# A minibinder interface with an Altarchaeales thioredoxin-like protein

The starting design is a 93-residue minibinder whose beta strands lie against a helix and neighbouring loops of a thioredoxin-like fold domain-containing protein from Candidatus Altarchaeales. All structures and outcomes here are computed predictions, not measurements.

Target sequence: MVKLVLYTGTNCPKCPAAHGVVEEVANELGLVNGKDYVVKNIDDEEVMIEALQNQVASTPAIVINNEVAFIGDVPSKEELLKKLK

Starting design: MRFRLRKTKEYIALTVFADNSNIIDLILAFSKIYKNGRSREQFAIAIRGKKGPTIEFLSEKTFRKKAKEVAKYFKDRKKFLKLFKKFMKLVNQ

Predicted structure:
């Protein structure tokens, strides 16, 4: 099970682009939202605490299999695919 | 302006909500973090900003200073500071 979590925030300028890259990669690999990946907004207290516990200090952030892959930046599609293989 | 002070076994959080919404303007947090197979306790401040939320992991000293600094910008500063005192008492239990 995956385990990709995209952490976003309200008024986060890079977050739409990161969401788009995640969706492109998910479509290519057949990953299902809610099953293989989820998008969480740190405006929720429980989500914020989860992000802090993973040492996420900025959004967007992508955590894959409980390991932080990207923080504060939007990866390319190729960079994200590489982390998922 | 709404405030919530919450303690669970995992964390203590003082949350400030924007007006009549569930949108969070600020969280002051004390929680465990996990690194290299070990846990440690950490203070953090998350602030909703113009360019999205920002999160800072801080020493207790800097956390206290920053909490008092941000309190200056709240209409209900007195209530916030009262709750911040309760937050720190919970941390020190």
């Amino acid at each position: 099970m995956v385990k990709l979590v995209l952490y976003t925030g309200t008024n986060c300028p890079k977050c739409p682009a990161a969401h788009g890259v995640v969706e492109e990669v998910a479509n290519e690999l057949g990953l299902v939202n809610g099953k293989d990946y989820v998008v969480k907004n740190i405006d929720d207290e429980e989500v914020m605490i989860e992000a802090l516990q993973n040492q996420v200090a900025s959004t967007p952030a992508i955590v894959i299999n409980n390991e932080v892959a990207f923080i504060g930046d939007v990866p390319s599609k190729e960079e994200l695919l590489k982390k998922l293989k | 302006m709404r405030f919530r002070l919450r303690k669970t076994k995992e964390y203590i959080a003082l949350t400030v909500f924007a007006d009549n919404s569930n949108i969070i303007d600020l969280i002051l947090a004390f929680s465990k973090i996990y690194k290299n197979g070990r846990s440690r306790e950490q203070f953090a401040i998350a602030i909703r900003g113009k360019k999205g939320p920002t999160i800072e992991f801080l020493s207790e000293k800097t956390f206290r200073k920053k909490a008092k600094e941000v309190a200056k910008y709240f209409k209900d500063r007195k209530k916030f500071l009262k709750l911040f005192k309760k937050f720190m008492k919970l941390v020190n239990q």

Binder Arg4 and Arg6 form salt bridges with target Glu45 and Glu46, respectively, and binder Thr15 hydrogen-bonds to Glu45. The target helix also exposes hydrophobic Met48, Ile49 and Leu52, which are covered by binder Tyr11, Ile27, Ile33, Ala44, Ala46, Ile55 and Phe57. Backbone hydrogen bonds join binder Gly52 to target Asn11 and binder Ile55 to target Ala57.

## The acidic patch

With serine in place of Arg4, on binder strand 1, the modelled interface deteriorates. The arginine pairs with target Glu45, whereas serine is short and uncharged. The mutant cannot be placed reliably on the target, but losing that salt bridge is a plausible cause.

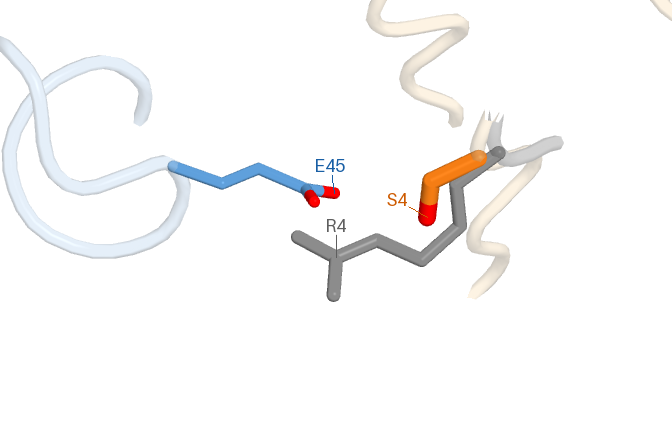
Serine (orange) in place of Arg4 (gray), overlaid on the earlier pose beside target Glu45 (blue). Only one of the repeated predictions is pictured each time, with dashes for its possible hydrogen bonds; the discussion ignores those that don't recur across predictions.

With tyrosine in place of Pro53, on strand 5, the modelled interface improves. Proline rests against target Gly9 and Ile42; tyrosine reaches Ile42, Asp43 and Met48 and hydrogen-bonds to both the backbone and side chain of Asp43. A ring with a polar tip probably suits this boundary between hydrophobic and acidic surface. The binder shifts, giving up some contact with target Gln55, and this mutant becomes the running best.

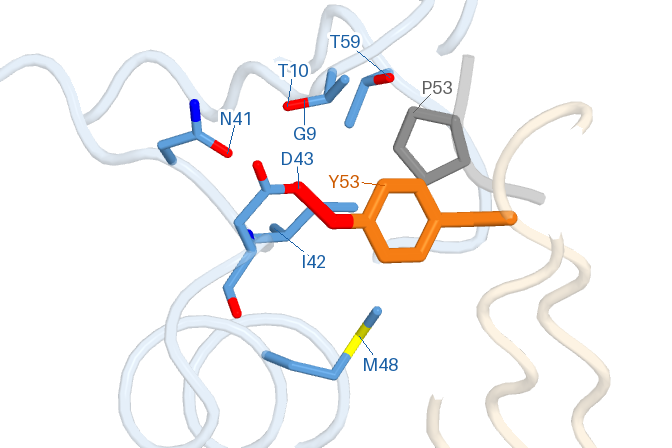
Tyrosine in place of Pro53, with target Gly9, Ile42, Asp43 and Met48.

## The strands over target Met48, Leu52 and Ala57

Combining alanine in place of Arg6, threonine in place of Ile55 and leucine in place of Phe57 makes the modelled interface deteriorate sharply. In the running best, Arg6 pairs with target Glu45 and Glu46, while Ile55 and Phe57 on strand 5 cover target Met48, Leu52 and the Gln55 to Ala57 loop. No dependable pose emerges, and lost charge cannot be separated from reduced hydrophobic packing as the cause.

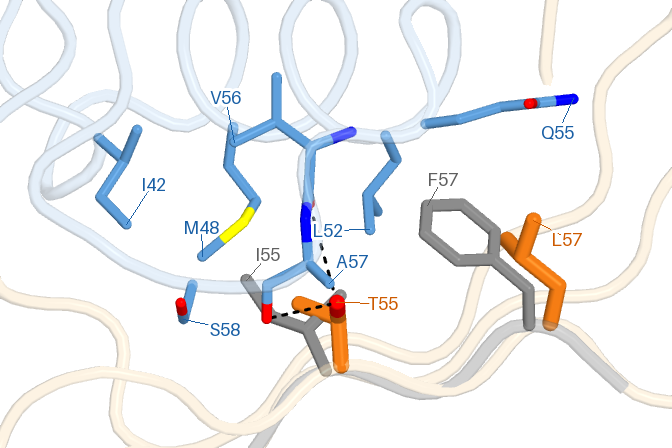
Threonine in place of Ile55 and leucine in place of Phe57, near target Met48, Leu52 and Ala57.

The modelled interface also deteriorates with phenylalanine in place of Ala46, on strand 4. Alanine touches target Met48 and Leu52, but the ring meets only Met48. New polar contacts form elsewhere, yet binder Tyr53 loses its packing against target Asp43 and its hydrogen bond to that backbone. The added bulk seems to disturb a close fit.

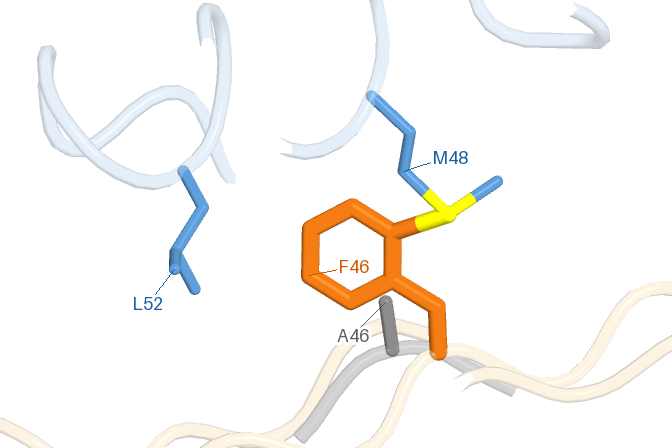
Phenylalanine in place of Ala46, facing target Met48 and Leu52.

A mutant with proline in place of Ala46 and tryptophan in place of Tyr53 shows a large deterioration of the modelled interface. Its placement is uncertain, so any explanation is tentative. Proline may distort the strand facing target Met48 and Leu52, and tryptophan lacks the hydroxyl that tyrosine offers to target Asp43.

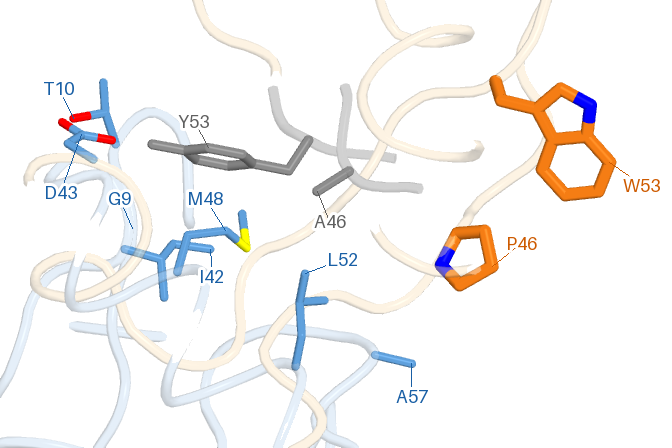
Tryptophan in place of Tyr53 and proline in place of Ala46, overlaid on the earlier pose with target Asp43, Met48 and Leu52.

With valine in place of Tyr11, asparagine in place of Thr15 and aspartate in place of Ile55, the modelled interface deteriorates greatly. On strand 2, Tyr11 had covered target Ile49 and Thr15 had hydrogen-bonded to Glu45. The new contacts are unresolved. Burying a carboxylate where Ile55 met target Met48 and Ala57 would probably be costly, although any of the mutations may contribute.

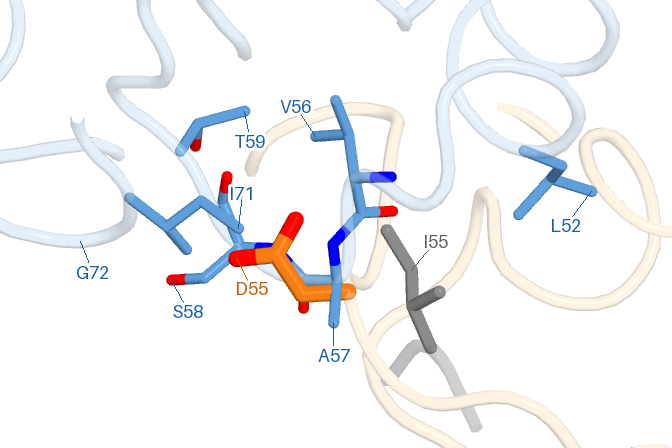
Aspartate in place of Ile55, overlaid on the earlier pose near target Leu52, Val56 and Ala57.

Threonine in place of Ile12, together with valine in place of Ile55, causes the modelled interface to deteriorate. Neither residue at position 12 on strand 2 makes a lasting target contact. The shorter valine keeps target Ala57 but touches Leu52 instead of Met48, and binder Thr15 and Ile27 stop packing against target Glu45. Poorer coverage of Met48 may matter, as may an indirect effect of the threonine.

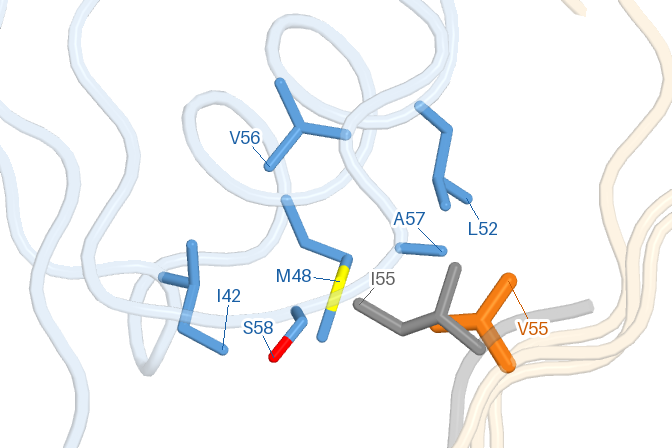
Valine in place of Ile55, with target Met48, Leu52 and Ala57.

The modelled interface deteriorates severely with histidine in place of Arg6, glycine in place of Ala44 and phenylalanine in place of Ile55. There is no trustworthy pose, but each mutation has a possible cost. Mostly neutral histidine is a poor partner for target Glu45 and Glu46, glycine removes the strand 4 methyl group that touches target Leu52, and phenylalanine may crowd target Met48 and Ala57.

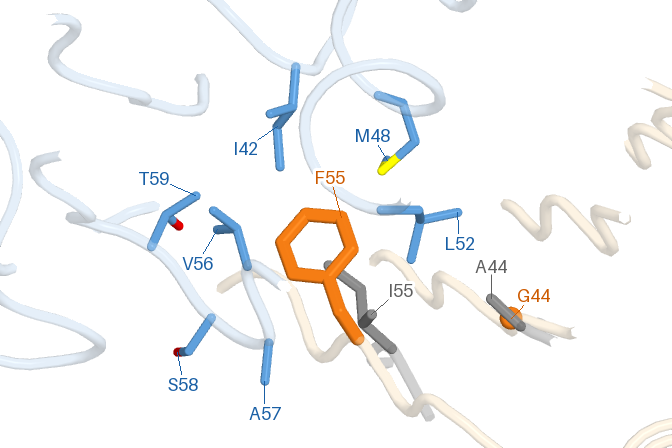
Phenylalanine in place of Ile55 and glycine in place of Ala44, near target Met48, Leu52 and Ala57.

For methionine in place of Ala13, leucine in place of Ala46 and isoleucine in place of Tyr53, the modelled interface again deteriorates steeply. Ala13 on strand 2 only grazes target Ile49, and Ala46 lies against Met48 and Leu52. Larger side chains there might hold the sheet off the helix, and isoleucine cannot reproduce the tyrosine's hydrogen bonds to target Asp43. The pose is too uncertain to check either idea.

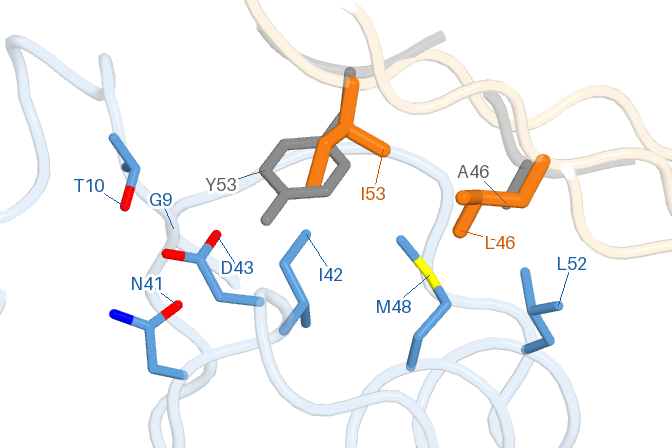
Isoleucine in place of Tyr53 and leucine in place of Ala46, overlaid on the earlier pose with target Ile42, Asp43 and Met48.

Tyrosine in place of Ile55, as a lone mutation, makes the modelled interface deteriorate sharply and leaves no reliable pose. The space that isoleucine fills between target Met48 and Ala57 appears ill suited to a large, rigid ring carrying a hydroxyl.

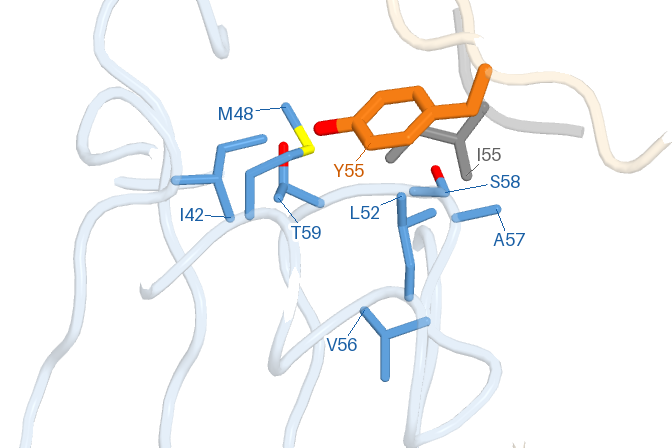
Tyrosine in place of Ile55, with target Met48, Leu52 and Ala57.

With arginine in place of Phe57, further along strand 5, the modelled interface deteriorates. Phenylalanine spans target Leu52, Gln55, Val56 and Ala57, of which arginine retains only Gln55. The binder shifts, and its Tyr53 loses the hydrogen bond to the backbone of target Asp43. A charged group seems a poor match for this largely nonpolar patch.

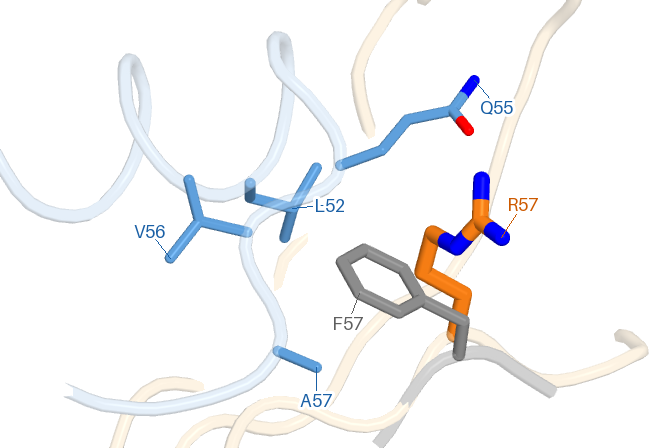
Arginine in place of Phe57, with target Leu52, Gln55, Val56 and Ala57.

## The helix face from target Glu45 to Gln53

A mutant carrying asparagine in place of Glu10, lysine in place of Ile24 and alanine in place of Ile27 shows a severe deterioration of the modelled interface. Loop residues Glu10 and Ile24 make little or no target contact in the running best, whereas Ile27 on strand 3 lies across target Glu45, Met48 and Ile49. Shortening it could leave a cavity, though that mutation is not isolated and the mutant's placement is unclear.

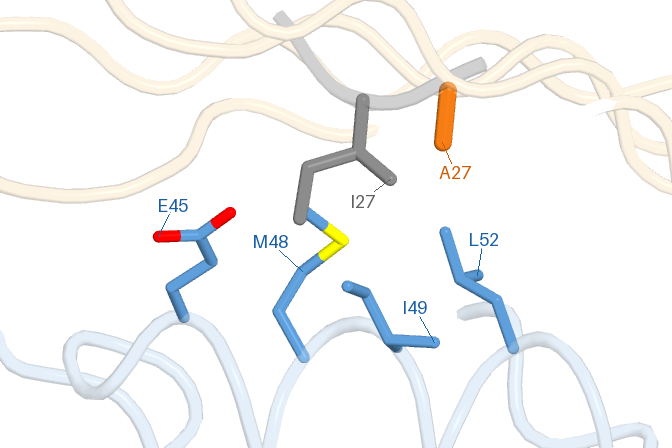
Alanine in place of Ile27, facing target Glu45, Met48, Ile49 and Leu52.

The modelled interface deteriorates with alanine in place of Arg4 and glutamate in place of both Phe17 and Arg40. The Arg4 salt bridge to target Glu45 disappears, as do the marginal contacts of Phe17 (strand 2) with Glu45 and Arg40 (strand 4) with target Gln55. In the shifted pose, binder Thr15 also loses its hydrogen bond to Glu45. Together, the mutations remove positive charge and add negative charge, which is probably unfavorable near an acidic surface.

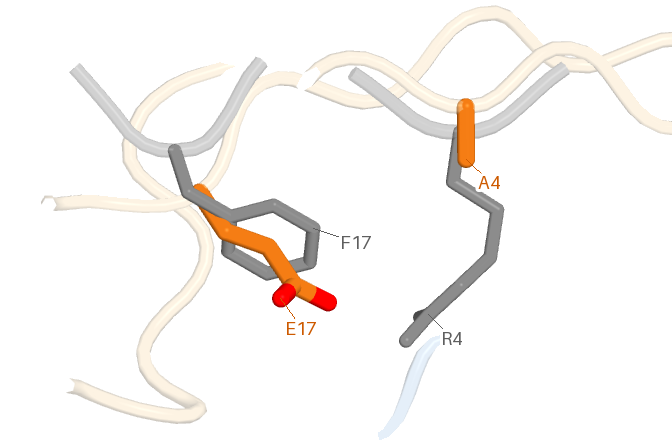
Alanine in place of Arg4 and glutamate in place of Phe17, with the earlier binder overlaid on the new pose.

With proline in place of Ile24 and leucine in place of Ser31, the modelled interface improves. The loop proline rests on target Glu45, where isoleucine had no stable contact. On strand 3, serine only brushed target Gln53, while leucine lies against Leu52 and Gln53. Binder Ile23 gains contact with target Asp43, and binder Ile55 with Leu52. The broader packing apparently outweighs the loss of the hydrogen bonds from binder Tyr53 to Asp43, and both mutations enter the running best.

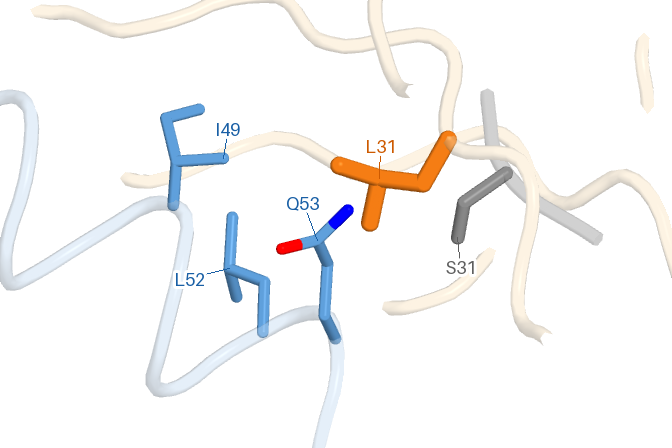
Leucine in place of Ser31, with target Ile49, Leu52 and Gln53.

## The binder loops and adjoining strands

Tyrosine in place of Ala13, glutamine in place of Gly52 and lysine in place of Tyr53 together make the modelled interface deteriorate. The new tyrosine packs against target Ile49, and the loop glutamine, like glycine, only skims target Asn11. Lysine keeps target Ile42 and Met48 and adds a salt bridge to Asp43. Although binder Ile55 loses target Leu52, these mostly favorable-looking contacts do not explain the result.

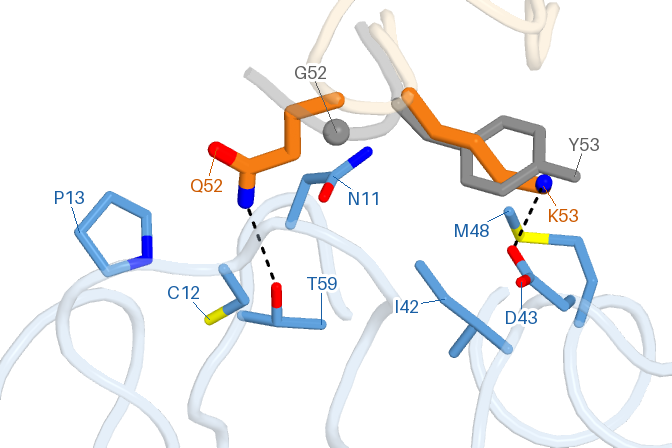
Lysine in place of Tyr53 and glutamine in place of Gly52, near target Asn11, Ile42, Asp43 and Met48.

With valine in place of Arg4 and glutamine in place of Lys50, the modelled interface deteriorates. Loop position 50 scarcely reaches target Asn11 with either side chain. Valine gives up the salt bridge to target Glu45, and binder Pro24 loses its contact there too. Binder Arg6 now pairs with Glu45, but seemingly does not compensate.

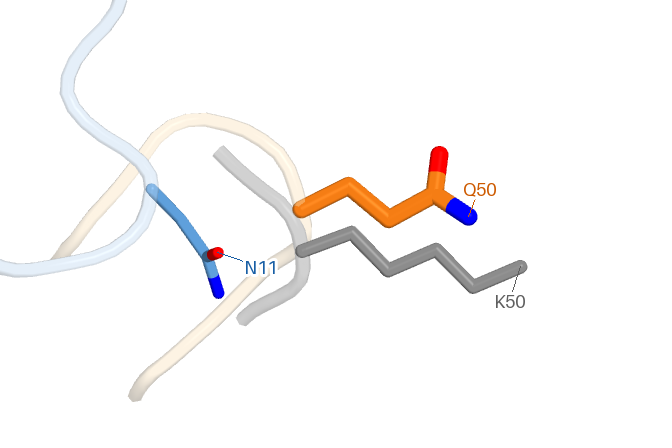
Glutamine in place of Lys50, beside target Asn11.

The combination of valine in place of Leu31, asparagine in place of Lys51 and leucine in place of Ile55 brings a large deterioration of the modelled interface. Valine keeps target Gln53 but loses Leu52, the loop asparagine gains target Pro13, and binder Pro24 leaves target Glu45. Leucine at position 55 meets target Met48, Leu52 and Ala57, just as isoleucine does. Side-chain shape may matter, since these modest contact changes do not account for so large an effect.

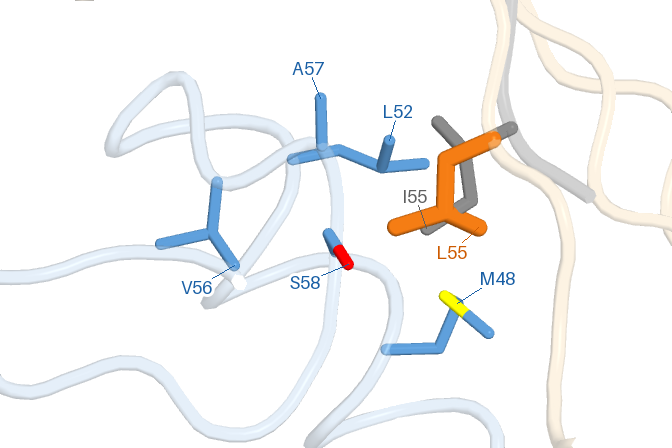
Leucine in place of Ile55, with target Met48, Leu52 and Ala57.

With asparagine in place of Ile23 and leucine in place of both Ile27 and Phe57, the modelled interface improves, and the mutations are kept. Asn23 maintains the loop's contact with target Asp43, and Leu27 keeps target Met48 while exchanging Glu45 for Ile49. Leu57 retains target Gln55 and Ala57 but loses Leu52 and Val56, and binder Ile55 also loses Leu52. Better matching of polarity at positions 23 and 27 may offset the lost packing, but no single mutation can be credited.

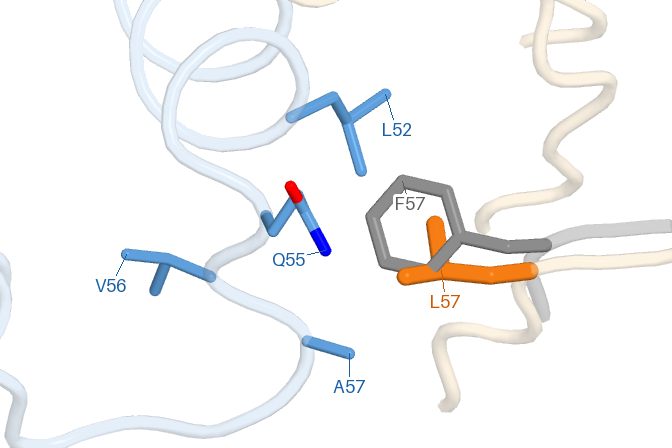
Leucine in place of Phe57, with target Leu52, Gln55, Val56 and Ala57.

## The whole interface

This last mutant is the best overall, and its modelled interface is confidently predicted and greatly improved over the start. It differs from the starting design by carrying Asn23, Pro24, Leu27, Leu31, Tyr53 and Leu57.

Final design: MRFRLRKTKEYIALTVFADNSNNPDLLLAFLKIYKNGRSREQFAIAIRGKKGYTIELLSEKTFRKKAKEVAKYFKDRKKFLKLFKKFMKLVNQ

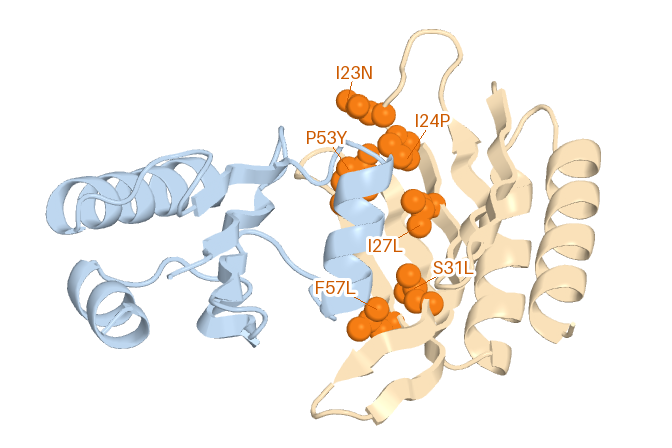
The final complex, with the target pale blue, the binder pale orange and side chains that differ from the start as orange spheres.

The predictions favor a binder that meets the target's acidic patch with positive and polar groups. Arginines at binder positions 4 and 6 pair with the Glu45 and Glu46 region, and threonine at 15 adds a hydrogen bond. Tyrosine at 53 spans target Ile42, Asp43 and Met48, and is the only mutation that gives a predicted gain on its own.

Over target Met48, Ile49 and Leu52, the favored surface is hydrophobic and closely fitted: tyrosine at binder position 11, leucines at 27 and 31, small alanines at 44 and 46, and isoleucine at 55, which no tested mutant replaces to advantage. A nonpolar side chain at 57 covers the target loop around Ala57, while binder Asn23 and Pro24, each supported only in combination with other mutations, rest against target Asp43 and Glu45. The predictions argue against removing Arg4, placing bulky rings at 46 or 55 and putting arginine at 57. Less directly, they also disfavor adding acidic residues or shortening the side chains that cover the helix.